Mutations in a nanobody directed at PhoP

The target is the alkaline phosphatase synthesis transcriptional regulatory protein PhoP from Syntrophus, possibly a single domain of it.

Target sequence: MTQTGKLILVVDDDPNLRLLLAINLEKAGFKTLEASNGVKALQLLQDHKQDPVPDLIVTDAVMPLLDGYGLIREVRSEPAFSRIPLILLTGNDGGQPVENAIRPDSYQKKPFIFSDLLAKVENLLARV

Starting nanobody: EVQLVESGGGLVQAGGSLRLSCVASGIDLSMHLMAWYRQPPGNERDWVATIFEGRRAYADSVKGRFTVSRDNAKNTLYLQMNSLEPEDTATYYCWDVHNRIWGQGTLVTVSS

Predicted structure:
């Protein structure tokens, strides 16, 4: 894959899923950053604002403090991050039209197998 | 039958150390995502540490003081706890994330 070395921010309050995703993405050739909620994700983005900025964000929808939709809104509102593609991991139940300000670039419905998520990551990174 | 058996808990003074063990049977522990959780008295279980394929992760409250490890030859998961504080008082459980199996727990009491 010509997309190796790209930096992916993984945001999930489940520490086990977060570690599993990070390891599997690293096995696929990506670098990863991890955050346990949207607030910590925003702090991490600010700390990397100069370089390197994450090339893609994978975030869970439901998290304490700042949830995935709140995180999308904040990312979209900041010019330094507004173009970063986002994948939202969702338990589904909303089947939800959302306003553009909080719309992810792709949804990954839970439960999922890693290869499905990886395909979405690769598709979004290939567009950029 | 998959079983996880914790041991090594006890009473320790603040600033002290303990090493907890979790012996697994019925699985190859090295192939599983394994975690330590703790349940303080009157509270819910809180995540402490996770180990998978050489990667380790820790809760902020224990980072720098606790170390998770495994011994593949003994099929045993460890939690080395240093610089213990009264707030670390809890029943500690090992958790096999893949099989969704808990151990029975081992009580750690840290006195001031």
């Amino acid at each position: 894959m010509t997309q190796t070395g790209k930096l992916i921010l993984v945001v999930d309050d489940d520490p086990n899923l977060r570690l599993l995703l990070a390891i599997n993405l690293e096995k696929a050739g990506f670098k990863t950053l991890e955050a346990s909620n949207g607030v910590k994700a925003l702090q991490l983005l600010q700390d990397h604002k100069q370089d390197p900025v994450p090339d893609l964000i994978v975030t869970d929808a439901v998290m304490p403090l700042l949830d995935g939709y709140g995180l999308i809104r904040e990312v979209r509102s900041e010019p330094a991050f507004s173009r970063i593609p986002l994948i939202l991991l969702t338990g589904n139940d909303g089947g939800q039209p959302v306003e553009n300000a909080i719309r992810p670039d792709s949804y990954q419905k839970k439960p999922f197998i890693f290869s499905d998520l990886l395909a979405k990551v690769e598709n979004l990174l290939a567009r950029v | 039958e998959v079983q996880l058996v914790e041991s090594g808990g006890g009473l320790v003074q603040a600033g002290g150390s303990l090493r907890l063990s979790c012996v697994a049977s019925g699985i190859d522990l090295s192939m599983h995502l394994m975690a330590w959780y703790r349940q303080p008295p009157g509270n819910e279980r809180d995540w402490v540490a996770t180990i998978f394929e050489g990667r380790r992760a820790y809760a902020d409250s224990v980072k720098g003081r606790f170390t998770v490890s495994r011994d593949n030859a003994k099929n045993t998961l460890y939690l080395q706890m240093n610089s213990l504080e009264p707030e670390d008082t809890a029943t500690y459980y090992c958790w096999d994330v893949h099989n969704r199996i808990w151990g029975q727990g081992t009580l750690v009491t840290v006195s001031s």

The site is mainly helical, with target Pro15, Asn16, Leu17, Leu19, Leu20 and Ile23 bordered by the charged Asp14, Glu26, Lys27, Glu34 and Lys40. All mutations are in the 112-residue nanobody, which is numbered sequentially rather than by an antibody scheme. Structures and binding effects are computed, not measured, and may be mistaken.

1. Relative to the running best, here the starting design, Leu33 to Asn is predicted to strongly disfavor complex formation. Leu33, in CDR1, rests against target Asn16 and Leu20, whereas the mutant has no reliable docking position. A polar amide is probably a poor cover for the target's leucine.

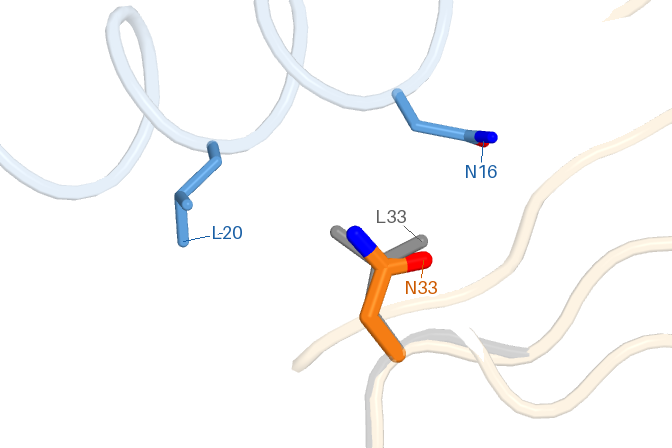
Leu33 to Asn, overlaid on the earlier pose near target Asn16 and Leu20, with the old side chain gray, the new one orange and target residues blue. Each close-up shows one of several predicted models, with close polar atoms joined by dashes; a bond that most other predictions lack is treated as absent in the text.

2. Combining Ala35 to Lys, Thr50 to Phe and Arg55 to Phe is predicted to reduce affinity sharply. Ala35 only grazes target Asn16, but in CDR2, Thr50 hydrogen-bonds to Asn16, Arg55 pairs with target Glu26 and Glu34, and both touch target Leu19. Phenylalanine cannot make those polar bonds, which may explain why no convincing complex forms, although the mutations are not separated.

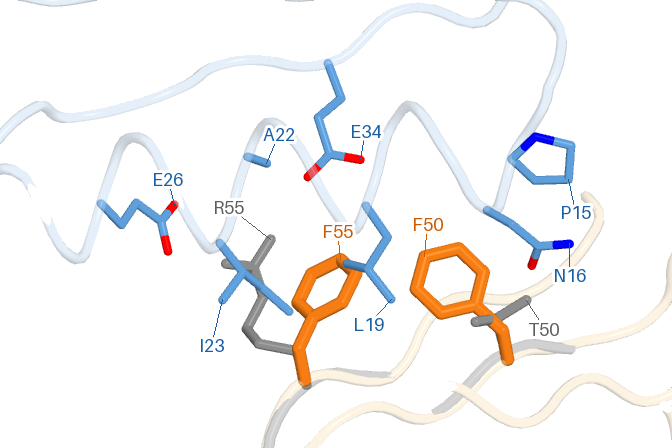
Arg55 to Phe and Thr50 to Phe, overlaid on the earlier pose near target Asn16, Leu19, Glu26 and Glu34.

3. If we introduce Leu29 to Val, we expect essentially steady binding. Neither side chain at this CDR1 position keeps contact with the target, so the shortening probably matters little. The starting design is retained.

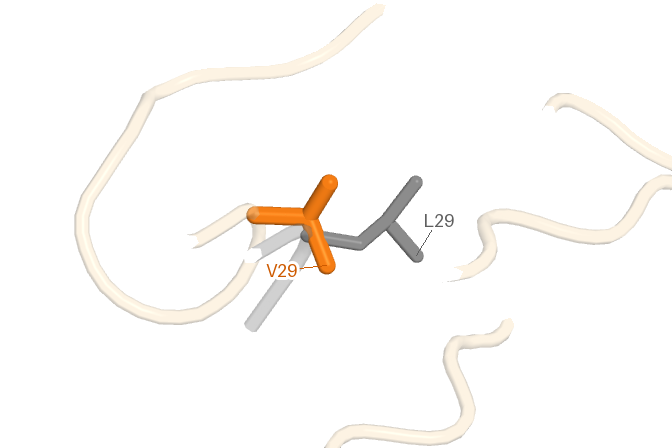
Leu29 to Val, with no target residue close enough to draw.

4. Val97 to Phe is predicted to strongly favor complex formation. Valine at this CDR3 position touches target Asn16, and phenylalanine keeps that contact while also reaching target Leu17. The larger ring plausibly buries more hydrophobic surface. This mutant becomes the running best.

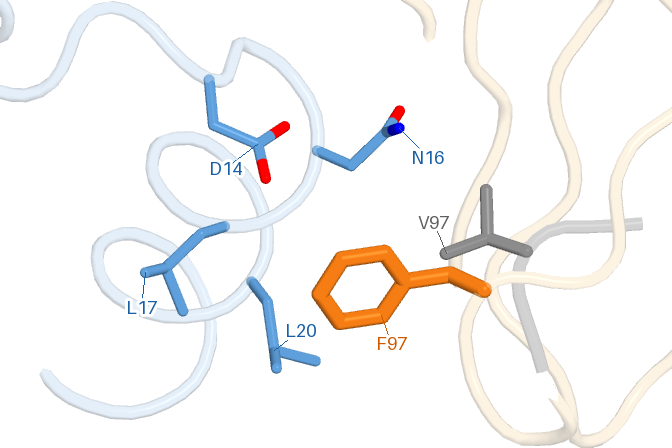
Val97 to Phe beside target Asp14, Asn16, Leu17 and Leu20.

5. Together, Phe52 to Ser, Arg55 to Leu and Phe97 to Tyr are predicted to lower affinity greatly. The mutant cannot be placed with confidence. Serine removes the CDR2 ring covering target Leu20 and Ile23, leucine cannot pair with the target's glutamates, and tyrosine adds a hydroxyl to the ring that meets target Leu17. Any of these could contribute.

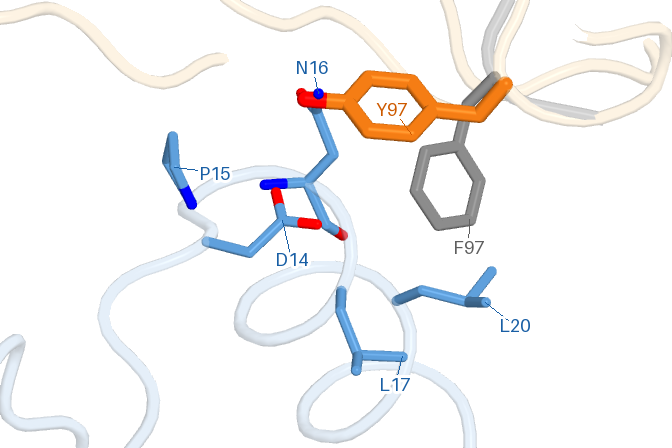
Phe97 to Tyr, overlaid on the earlier pose near target Asn16, Leu17 and Leu20.

6. With Arg55 to Lys, we expect looser binding. Lysine keeps the salt bridge to target Glu26 and the contact with Ile23, but loses Glu34 and Leu19. Positive charge alone seems insufficient, perhaps because arginine's longer reach and broad guanidinium group span more of this surface.

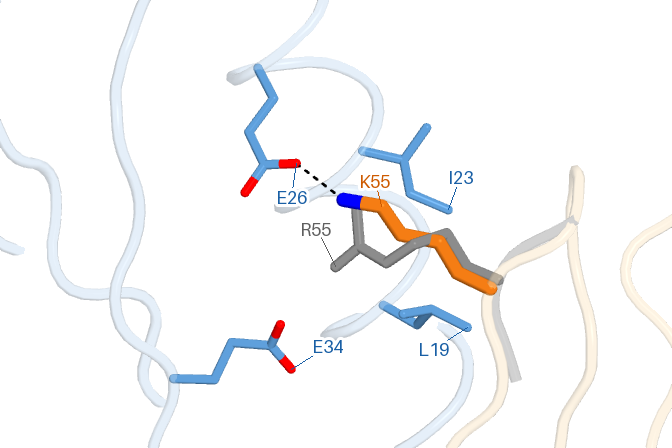
Arg55 to Lys among target Leu19, Ile23, Glu26 and Glu34.

7. Relative to the running best, Met34 to Leu, Glu53 to Leu and Ala57 to Arg are predicted to leave complex formation about unchanged. Position 34 makes no lasting target contact with either residue. In CDR2, Leu53 trades the glutamate's salt bridge with target Lys27 for contact with Ile23. Arg57, unlike alanine, reaches target Leu19 and takes over the Glu34 salt bridge from Arg55. Gains and losses may cancel, and the mutant is not kept.

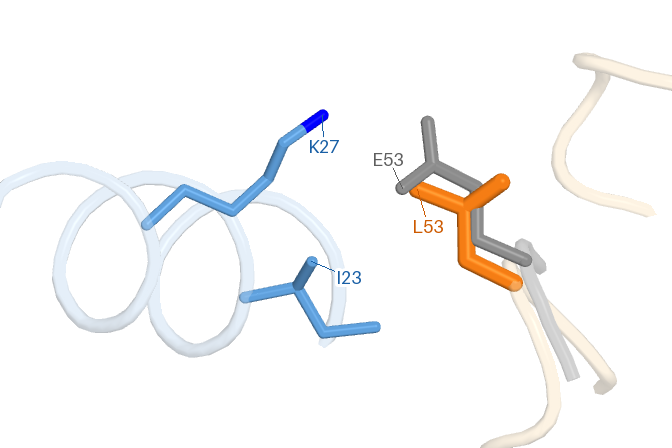
Glu53 to Leu beside target Ile23 and Lys27.

8. The combination of Leu29 to Val, Ala57 to Arg and His98 to Phe is predicted to enhance affinity. In CDR3, Phe98 settles against target Leu20, which histidine only brushes. Arg57 again meets target Leu19 and replaces Arg55 at Glu34, while Glu53 keeps target Lys27 and now also touches Ile23. Val29 remains out of contact. Added hydrophobic coverage is a plausible cause, but neither Phe98 nor Arg57 is tested alone. All three mutations enter the running best.

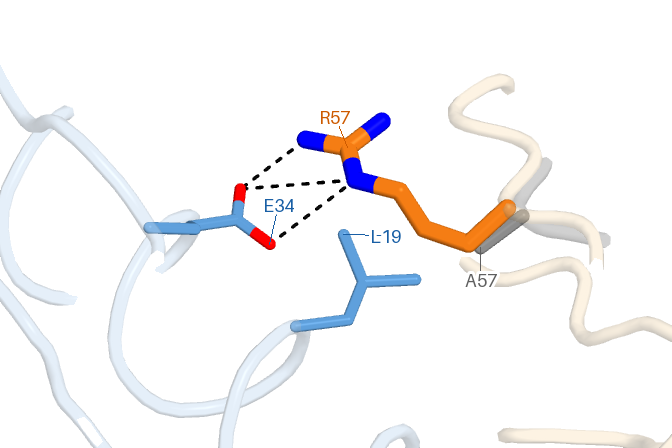
Ala57 to Arg beside target Leu19 and Glu34.

9. If we introduce Ala35 to Pro, Arg55 to Glu and Arg57 to Ile, we expect much looser binding. No dependable complex emerges. The arginines that pair with target Glu26 and Glu34 are both gone, and Glu55 would bring negative charge to this acidic patch. Proline might also distort the nanobody's backbone.

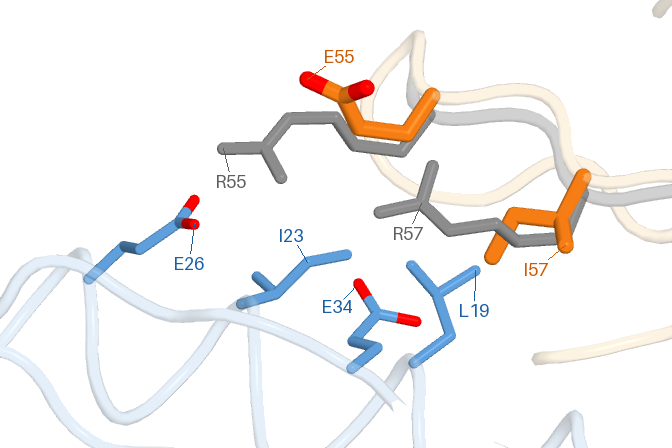
Arg57 to Ile and Arg55 to Glu, overlaid on the earlier pose near target Leu19, Ile23, Glu26 and Glu34.

10. Thr50 to Tyr, Glu53 to Tyr and Trp95 to Lys are jointly predicted to be highly unfavorable for complex formation. The mutant's placement is uncertain. Tyrosine may be too bulky where Thr50 hydrogen-bonds to target Asn16, and at position 53 it removes the charge facing target Lys27. Trp95, in CDR3, scarcely contacts Asn16, so its replacement could instead affect the nanobody's own packing.

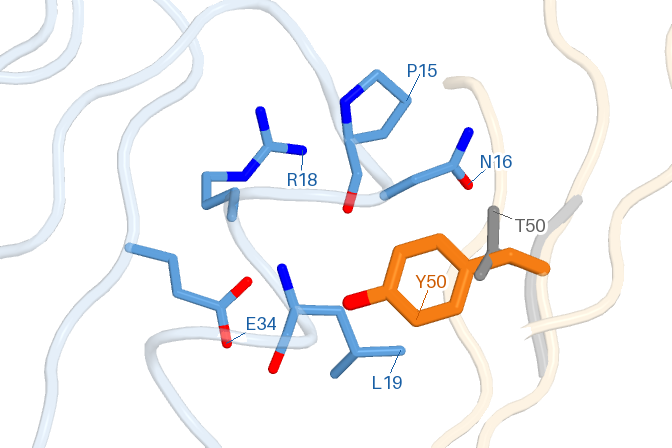
Thr50 to Tyr, overlaid on the earlier pose near target Pro15, Asn16 and Leu19.

11. The set of Leu33 to Trp, Arg57 to Leu and Phe98 to Gln is predicted to cut affinity severely. No binding mode is well supported. Leu33 and Phe98 both lie against target Leu20, which tryptophan may crowd and polar glutamine may cover poorly. Leu57 also cannot form the salt bridge to target Glu34.

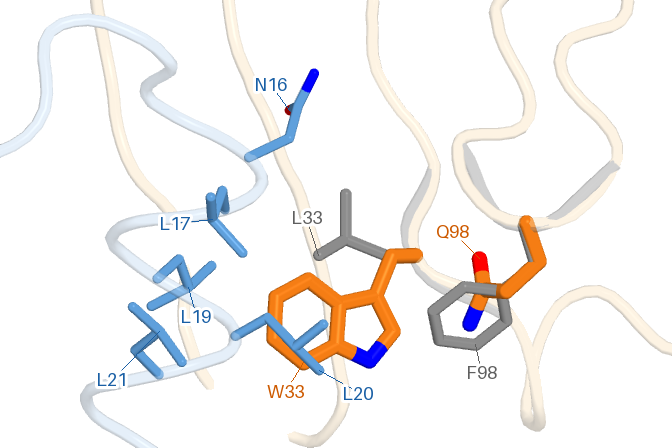
Leu33 to Trp and Phe98 to Gln, overlaid on the earlier pose near target Asn16, Leu17 and Leu20.

12. With Phe52 to Trp, we expect weaker binding. Both rings contact target Leu20 and Ile23, so the contacts do not explain the decline. The larger indole may simply fit less well.

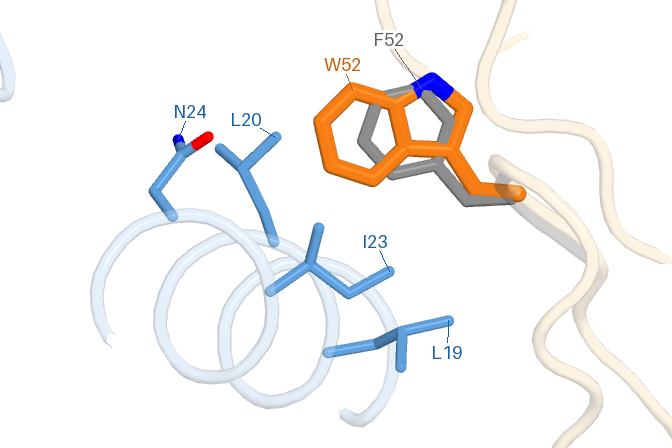
Phe52 to Trp beside target Leu19, Leu20, Ile23 and Asn24.

13. Relative to the running best, Leu33 to Ile, Thr50 to Gln and Arg57 to Lys are predicted to strongly disfavor complex formation. Each keeps its residue's broad chemical class, yet the mutant does not dock reliably. Branching against target Leu20, a longer partner for Asn16 or a shorter reach toward Glu34 could each upset the fit.

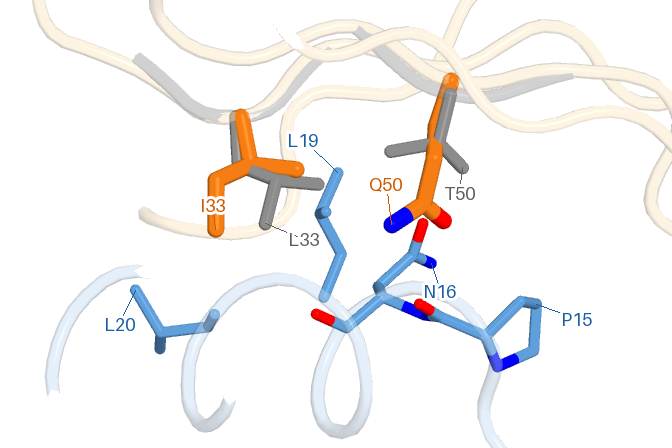
Leu33 to Ile and Thr50 to Gln, overlaid on the earlier pose near target Asn16, Leu19 and Leu20.

14. Combining Phe52 to Trp, Glu53 to Lys and Phe98 to Trp is predicted to reduce affinity drastically. The model finds no trustworthy arrangement. Trp52 alone is less damaging, so the other mutations probably contribute: Lys53 could repel target Lys27, and Trp98 could add to crowding around target Leu20.

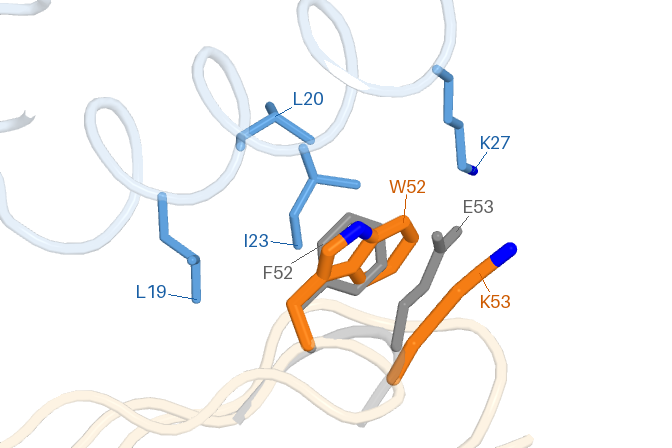
Phe52 to Trp and Glu53 to Lys, overlaid on the earlier pose near target Leu20, Ile23 and Lys27.

15. If we introduce Leu33 to Ala, we expect far looser binding. Alanine is nonpolar but probably too short to fill the space against target Asn16 and Leu20, and a well-defined complex is lost. Taken with the asparagine mutant, this suggests a need for hydrophobic bulk here.

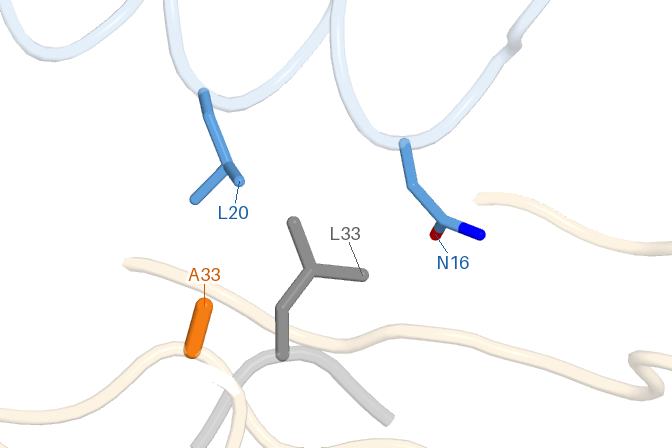
Leu33 to Ala, overlaid on the earlier pose near target Asn16 and Leu20.

16. Leu33 to Phe, Phe52 to Ile and Glu53 to Arg together are predicted to weigh heavily against complex formation. Docking is again unresolved. The hydrophobic swaps reshape the surface covering target Leu20, and Arg53 sets a positive charge near target Lys27. Their separate effects are unknown.

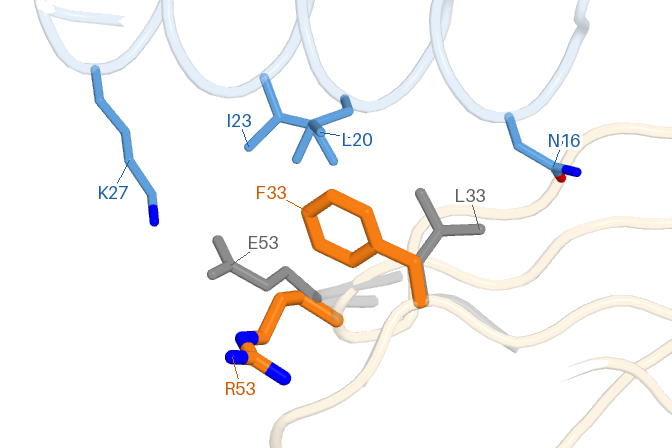
Glu53 to Arg and Leu33 to Phe, overlaid on the earlier pose near target Asn16, Leu20, Ile23 and Lys27.

17. Phe97 to Ser, compared with the running best, is predicted to reduce affinity. Serine hydrogen-bonds to target Asn16 but gives up the ring's packing against Asn16 and Leu17. The new bond apparently does not repay the lost nonpolar contact.

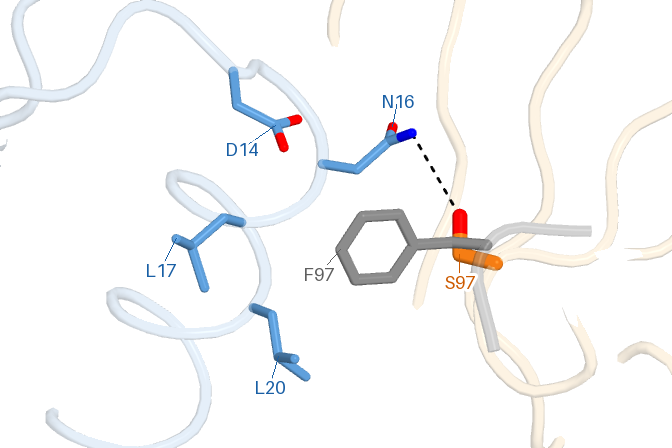
Phe97 to Ser beside target Asp14, Asn16, Leu17 and Leu20.

The best design overall is mutant 8, carrying Leu29 to Val, Ala57 to Arg, Val97 to Phe and His98 to Phe. It has a confidently modelled interface and is predicted to bind far better than the starting nanobody.

Final sequence: EVQLVESGGGLVQAGGSLRLSCVASGIDVSMHLMAWYRQPPGNERDWVATIFEGRRRYADSVKGRFTVSRDNAKNTLYLQMNSLEPEDTATYYCWDFFNRIWGQGTLVTVSS

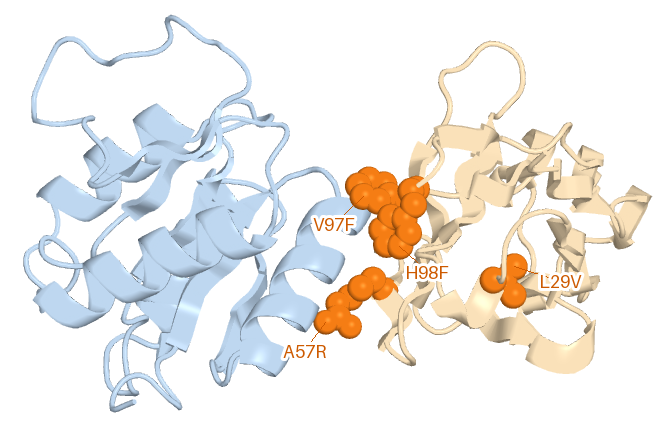
The final complex, with the target pale blue, the nanobody pale orange and side chains that differ from the start as orange spheres.

The predictions favor well-fitted hydrophobic side chains over the target's helical patch: Leu33 against Asn16 and Leu20, Phe52 against Leu20 and Ile23, and Phe97 against Asn16 and Leu17. Phe98 also covers target Leu20, though its benefit is not isolated.

Around this patch, the favored design has complementary charges, with Arg55 facing target Glu26, Arg57 facing Glu34 and Glu53 facing Lys27. Its compact Thr50 hydrogen-bonds to target Asn16. The framework contributes Tyr37 bonding to target Asn16, Trp47 against Pro15 and Asp60 paired with Lys40, none of which is varied.

Single mutants argue against alanine or asparagine at position 33, tryptophan at 52, lysine at 55 and serine at 97. Combined mutants suggest, less firmly, avoiding larger residues at position 50 and like charges opposite the target's charged border.